The target is the bacterial chemotaxis protein CheW: MAKLDQQQNNLSRIEGKYLMFSLNGEEYGIGILKVKEIIGIMPVTTIPQTPDFVKGVFNLRGKVIPVIDLKVCFGMPSGDYNDRTAIIVTELKTETQLHTMGMVVDSVSEVKPIKAGEIGAPPAFGVSVAVGCILGMAKSDGKVRILLNIDKVLKNEETASLDQAA

The starting design is a 71-residue minibinder: SYYRGVSRALRYEVFLARIDDSIKALRNGESAEDFLASIADILETSPGTIRAEGLDADAIMEEMKRVARAQ

A model of the two together, with the target as the first chain:
């Protein structure tokens, strides 16, 4: 009883609206409250001596925003950018501070409400994304999507690299 | 263009969803101060949508203040 109630409460905490996007043909979602803005891919200013996942920075209305490539973060094959390539500007919270960052993705598609009954356990294997940053698997409309906890996508040392780039 | 590859309709959908989720957070016990800060952030980060949809950011903020007082 207690375990089932806790599992239902956990699922109810991750249900909600998600911005859906694609990386290498797989669909992902991040909670809408983490999204500040969506823009098309644009040139960024590269910063020397940053890790490969840091693509650079750009100026967004007076704020210097670091941009990361999620495919590089997840160890996925990278490709050329195209007309569908987008930057999702997000806010992530670490133990120490809030970071604003842009995430390069292959495309953005929709805002989708996801109910608790549509959410399954994270996969045990077979995905490029570290299980620790997966909230769950959403099955909806004949599609399976990985729900990400954006606050867990970068390791502590990687968030320090965002500060250096900014 | 700045929004190439990101449709006007999707940007508006995101804007509305962020507003709606902020209202839900208020109704679930978030303080009026935190709620209005979230609304201000949404308006600040949505200038393209505000312009494209002909929205009045000041009128939206005044309406959200009324929503907060009703809680």

The site on CheW combines strands, including residues 36 to 40 and 108 to 111, with the helical residues Ile32 and Leu33 and several loops. Nonpolar side chains sit among charged ones such as Lys17, Lys36 and Asp83. The binder meets this surface with its N-terminal loop and first two helices. All structures and effects described here come from computation, not experiment.

The first mutant changes Arg18 to Asp, which is predicted to sharply decrease the binder's affinity. From the first helix, arginine lies against the target's Val35 and Lys36 and hydrogen bonds to their backbone. With aspartate, the binder has no reliable placement. A short, acidic side chain can neither reach as far nor donate hydrogen bonds to backbone carbonyls, which may explain the loss.

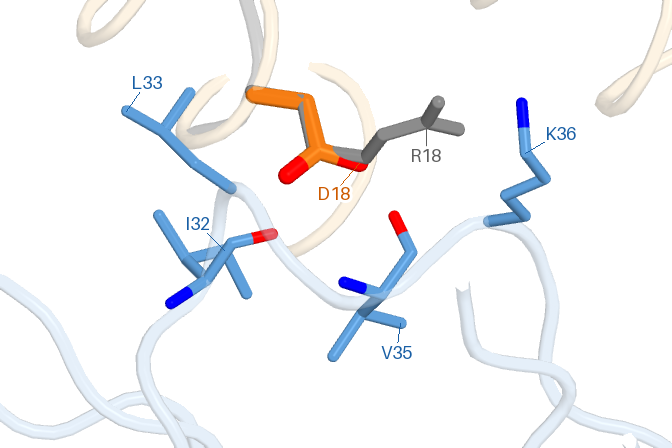
Arg18 to Asp, laid onto the earlier pose near the target's Ile32, Leu33, Val35 and Lys36, with the old side chain gray, the new one orange and target residues blue. These views use one predicted model apiece and draw its polar contacts as dashes; the text follows the consensus of the predictions, so the two can differ.

Relative to the running best, the Val6 to Ser mutant is predicted to bind worse. Valine, in the binder's N-terminal loop, rests on the target's Ile38, Ile39 and Val108, whereas the small, polar serine makes no lasting contact. The binder's Tyr2 also loses its backbone hydrogen bond to the target's Gly40 and its packing on Met42, suggesting that valine holds down the whole loop.

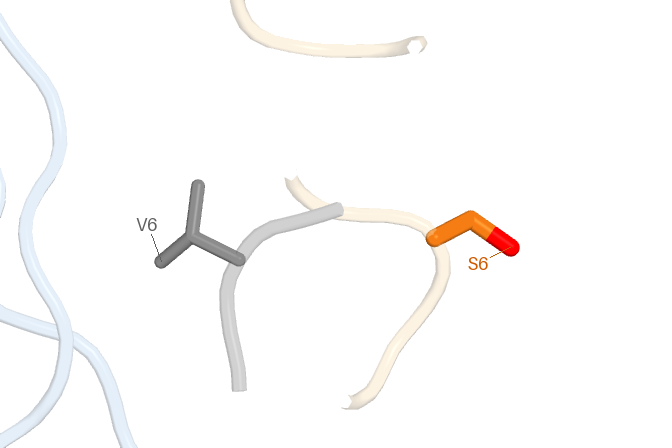
Val6 to Ser, with the old binder laid onto the new pose and no target residue near enough to draw.

Carrying Arg4 to Phe, the binder is about unchanged in predicted binding. This loop arginine lies against the target's Asp83 and forms a salt bridge with it. Phenylalanine keeps the packing without the charge, so the salt bridge seems dispensable. Arg4 stays for now.

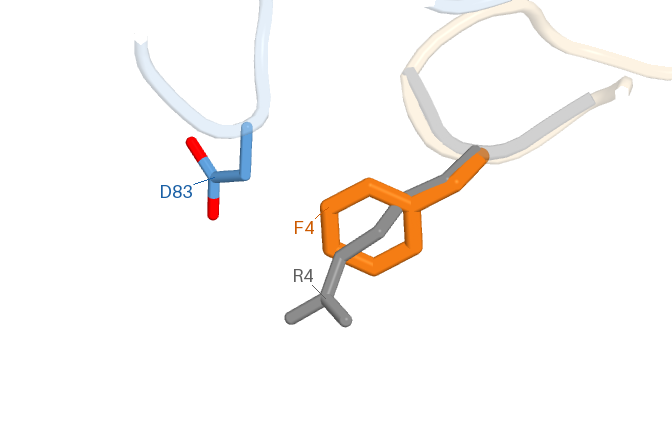
Arg4 to Phe beside the target's Asp83.

Benchmarked against the running best, the Arg11 to Gly mutant ranks far lower for predicted binding. Arginine only grazes the target's Ile38, yet without it the complex cannot be modelled with confidence. So light a contact does not explain this. One possibility is that flexible glycine destabilizes the first helix.

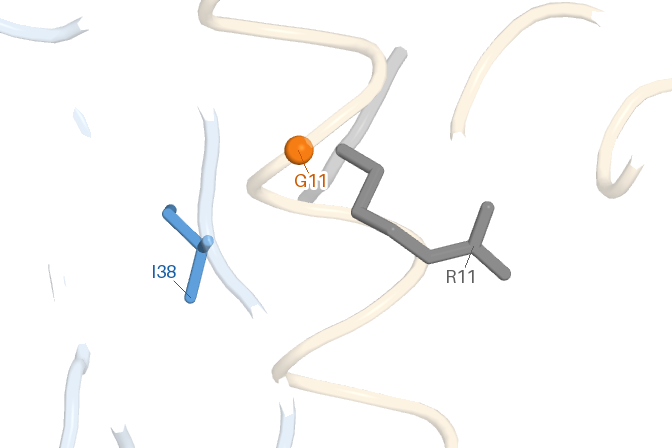
Arg11 to Gly near the target's Ile38.

With Arg4 to Met in place, the binder is expected to underperform the running best. Methionine gives up the salt bridge and hardly reaches the target's Asp83. Since phenylalanine is tolerated, lost charge alone is an unlikely cause, and the thinner contact may play a part.

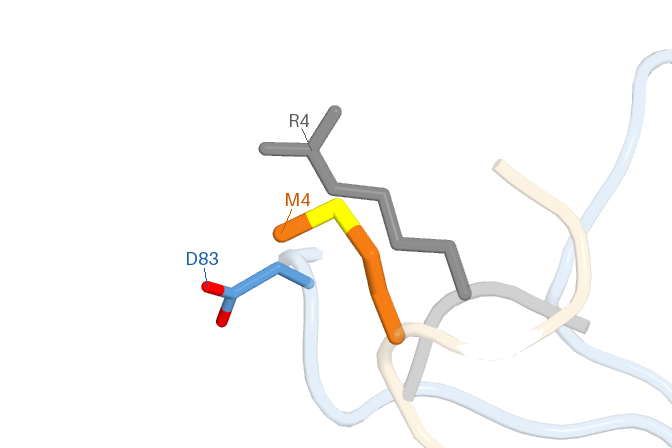
Arg4 to Met beside the target's Asp83.

Leu10 to Phe together with Glu44 to Arg: a far worse binder, by prediction. Leu10, in the first helix, covers the target's Val108, Ser109 and Glu110, while Glu44, in the second, brushes its Arg61. The mutant finds no convincing pose. The ring could crowd the strand, or the new arginine could repel Arg61, but the two effects cannot be separated.

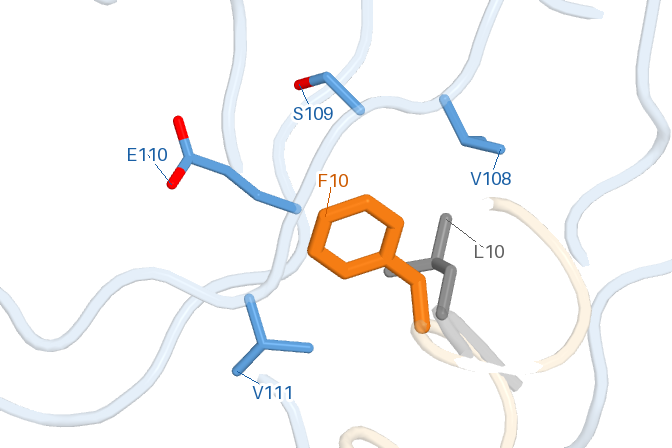
Leu10 to Phe, laid onto the earlier pose by the target's Val108, Ser109, Glu110 and Val111.

Changing Asp41 to Glu and Glu44 to Asp greatly decreases the binder's computed affinity. In the second helix, Asp41 forms a salt bridge with the target's Lys36, and Glu44 sits at the margin near its Arg61. Both charges are preserved, yet the binding mode becomes uncertain. Side-chain length appears to matter, though this pair cannot show at which position.

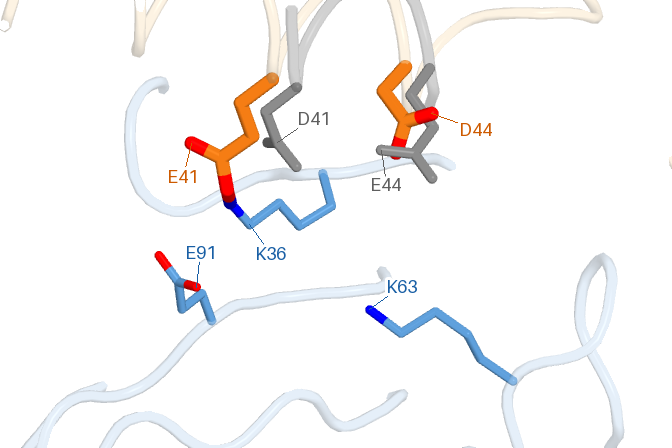
Asp41 to Glu and Glu44 to Asp, with the target's Lys36, Lys63 and Glu91.

Relative to the running best, the Tyr3 to Asn mutant is predicted to bind better. The tyrosine, in the N-terminal loop, leans on the target's Ile39, while asparagine makes only glancing contact with Ile39 and Gly40. The contacts do not explain the gain, although a smaller residue might let the loop settle more easily. This mutant becomes the running best.

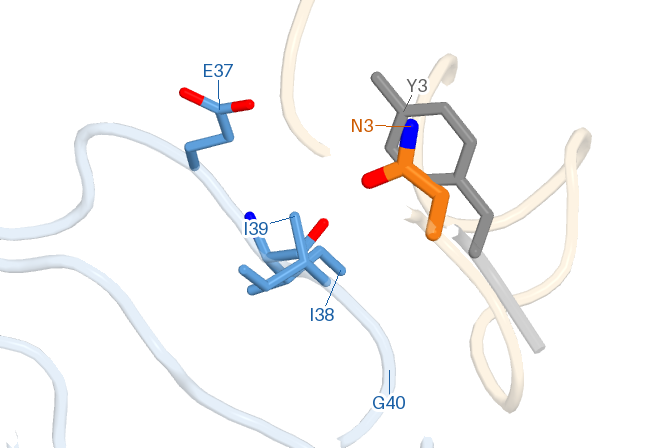
Tyr3 to Asn alongside the target's Glu37, Ile38, Ile39 and Gly40.

Carrying Ala25 to Glu, the binder improves in predicted binding. Alanine, late in the first helix, has no regular partner, but the longer glutamate reaches the target's Leu33, presumably with the nonpolar part of its side chain. Elsewhere, the binder's Asn3 now packs on the target's Gly40 and hydrogen bonds to the Thr85 backbone. The binder's Arg18 gains contact with the target's Ile32, while the binder's Val14 leaves the target's Val111. The benefit may be spread across these adjustments, and Glu25 is carried forward.

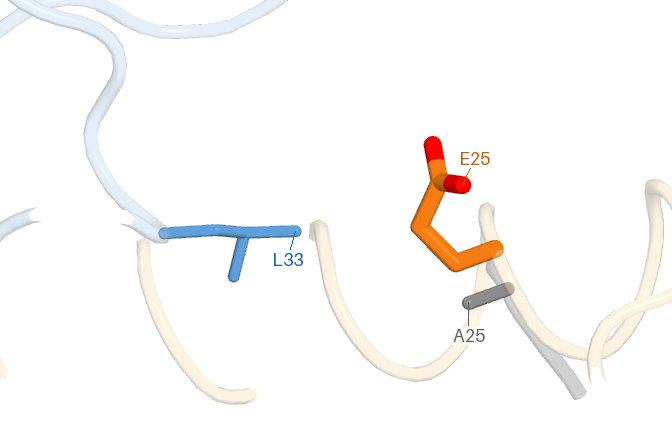
Ala25 to Glu next to the target's Leu33.

Benchmarked against the running best, Asp41 to Glu on its own ranks far lower for predicted binding. The salt bridge with the target's Lys36 survives, but the longer side chain brings its negative charge close to the target's Glu91. The binder's Asn3 also loses its new contacts, although Arg11 gains a hydrogen bond to the target's Ile38 backbone. Aspartate seems just long enough to reach the lysine while avoiding repulsion, which could also account for the earlier Glu41 double mutant.

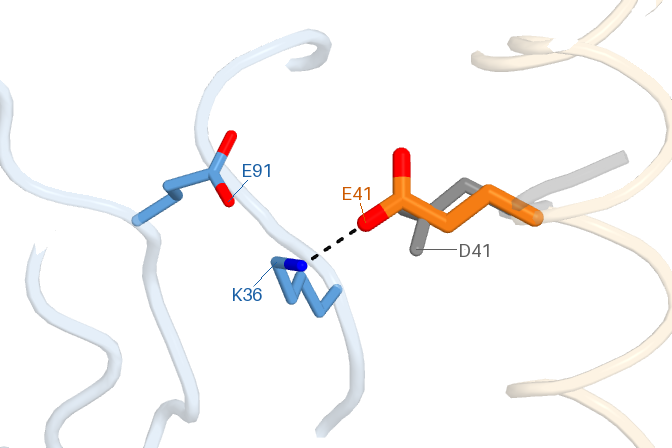
Asp41 to Glu with the target's Lys36 and Glu91.

With Val6 to Leu in place, the binder is predicted to fall far short of the running best. Leucine lies on the target's Ile38 and Ile39 just as valine does, but the first helix loses contacts: Leu10 with the target's Ile38, Val14 with its Ile32, and Ala17 with its Lys17. The extra bulk may prop the helix away. Taken with serine, this suggests a position that needs a compact nonpolar group.

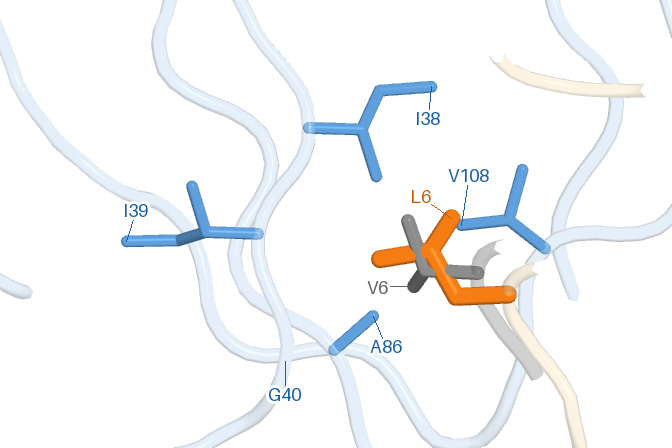
Val6 to Leu among the target's Ile38, Ile39, Gly40, Ala86 and Val108.

Ala32 to Arg with Lys65 to Glu: essentially no change in computed binding. These binder positions, in the second and third helices, have no consistent contact with CheW before or after, which is probably why their charges matter little. The binder's Ala17 slips off the target's Lys17 at no evident cost. Neither substitution is kept.

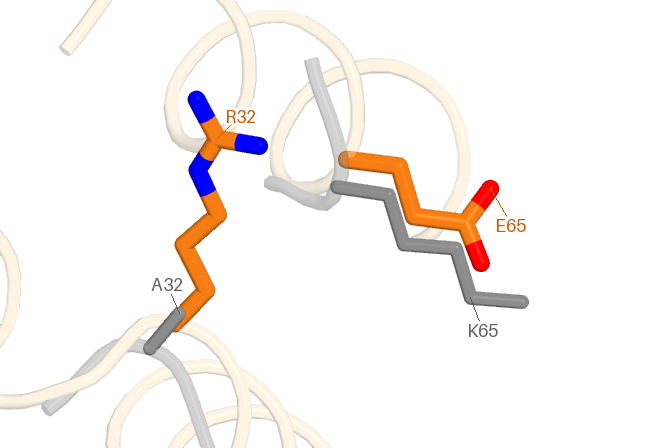
Ala32 to Arg and Lys65 to Glu, with no target residue near enough to draw.

Changing Arg4 to Gly and Asp21 to Glu increases the binder's predicted affinity. In the running best, Arg4 makes a backbone hydrogen bond with the target's Asp83. Glycine only skims Gly40, Asp83 and Thr85, and the binder's neighboring Gly5 takes over the bond, while Asn3 loses its bond to Thr85. In the first helix, Glu21 keeps aspartate's packing on the target's Lys17, Ile32 and Leu33, but drops the salt bridge and backbone hydrogen bond to Lys17.

A more flexible loop or glutamate's greater liking for helices could be responsible, and neither substitution can be credited alone. Both enter the running best.

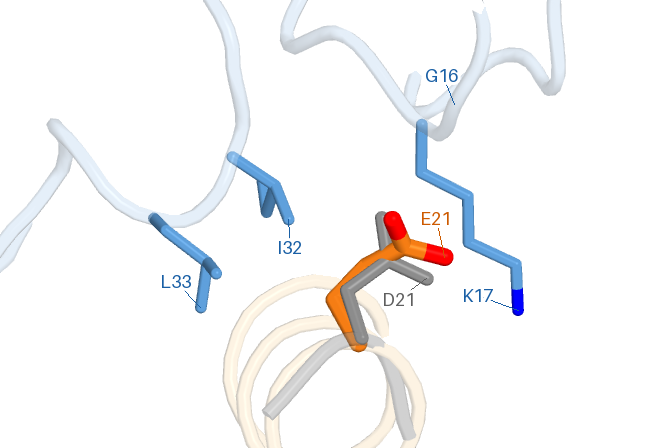
Asp21 to Glu by the target's Gly16, Lys17, Ile32 and Leu33.

Relative to the running best, the Ala17 to Arg mutant is expected to bind much worse. The alanine sits against the target's Ile32, whereas arginine lies along its Lys17 and Val111. That lysine also switches its salt bridge from the binder's Asp20 to Glu21. A long, positive side chain seems poorly suited to a close contact beside a lysine.

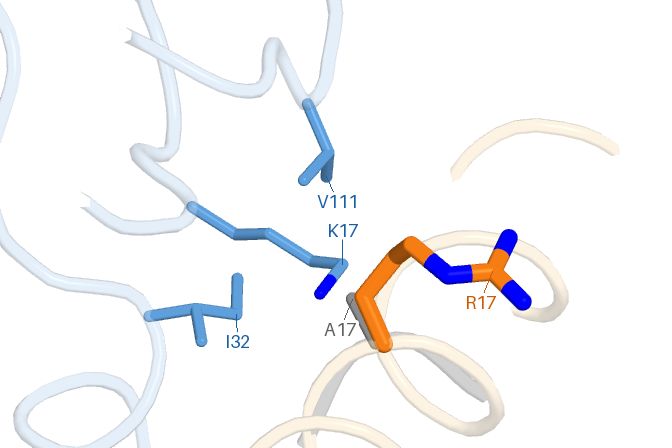
Ala17 to Arg among the target's Lys17, Ile32 and Val111.

Carrying Ser1 to Asn and Glu33 to Arg, the binder is roughly unchanged in modelled binding. Neither original residue holds on to the target. The terminal asparagine just brushes the target's Asp83, and the second-helix arginine finds no partner, so both appear peripheral. The running best stays as it is.

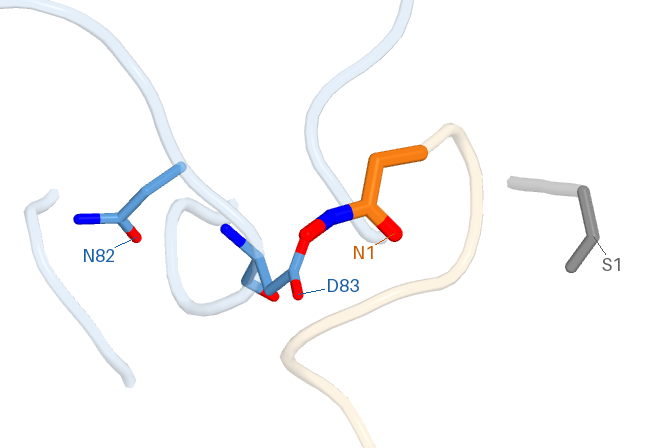
Ser1 to Asn, with the old binder laid onto the new pose, near the target's Asn82 and Asp83.

Benchmarked against the running best, the mutant with Leu10 to Ile and Arg18 to Lys ranks lower for predicted binding. Leucine spans the target's Ile38 and residues 108 to 110, but isoleucine, which branches closer to the backbone, scarcely meets Val108 and Ser109. Lysine keeps arginine's hydrogen bonds to the target's Val35 and Lys36 backbone, while its packing shifts off those residues to cover Ile32 and Leu33. The binder's Thr45 loses the target's Lys36, and its Val6 loses Ile39. Some new contacts along the first helix apparently fail to compensate, and either substitution could be the cause.

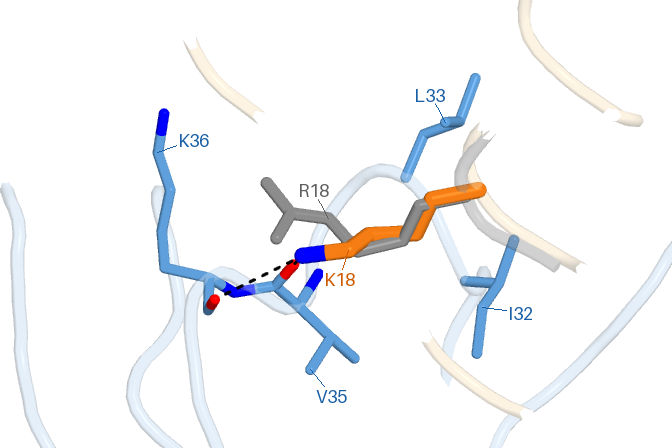
Arg18 to Lys near the target's Ile32, Leu33, Val35 and Lys36.

With Glu13 to Ser and Ala17 to Tyr in place, the binder is expected to underperform the running best by a wide margin. Glu13 normally rests on the target's Val111 and Ala17 on its Ile32, but this mutant has no dependable pose. Crowding at position 17 would fit the arginine result, though shortening Glu13 may also contribute.

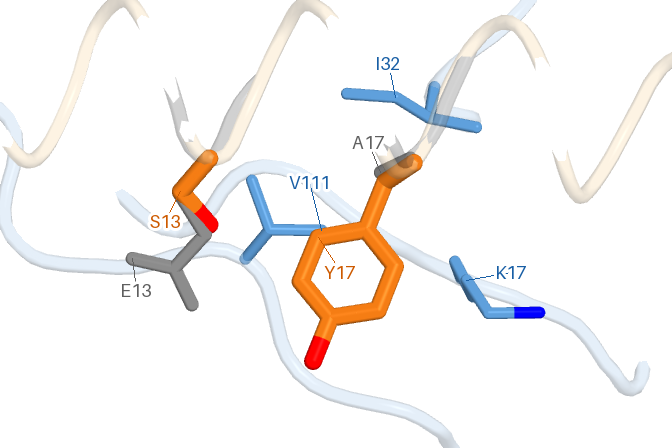
Ala17 to Tyr and Glu13 to Ser, with the target's Lys17, Ile32 and Val111.

The best design overall carries Tyr3 to Asn, Arg4 to Gly, Asp21 to Glu and Ala25 to Glu. It has a confidently modelled interface and is predicted to bind far better than the starting design.

Its sequence is: SYNGGVSRALRYEVFLARIDESIKELRNGESAEDFLASIADILETSPGTIRAEGLDADAIMEEMKRVARAQ

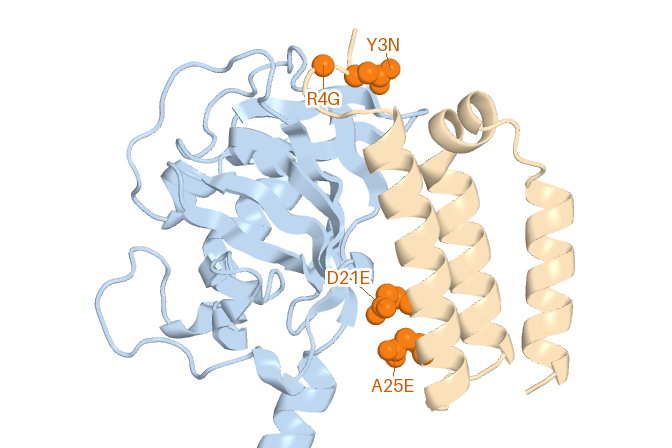
The final complex, with the target pale blue, the binder pale orange and the side chains that differ from the start as orange spheres.

For this face of CheW, the predictions favor a closely fitted first helix. It has leucine at position 10 across the target's Ile38 and residues 108 to 110, a small alanine at 17 against Ile32, and arginine at 18 bonding to the Val35 and Lys36 backbone. Glutamates at 21 and 25 are favored, although the gain at 21 comes paired with Gly4, and the Glu25 contact with Leu33 is not steady in the final model.

In the binder's loop, the predictions favor a compact, nonpolar valine at 6 on the target's Ile38 and Ile39, small residues at 3 and 4, and backbone hydrogen bonds to the target's Gly40 and Asp83. In the second helix, they favor a short aspartate at 41, which pairs with the target's Lys36 alongside the binder's Thr45. The changes they disfavor are a polar or larger residue at 6, glycine at 11, bulk at 17, an acid at 18, and a longer acid at 41 that approaches the target's Glu91.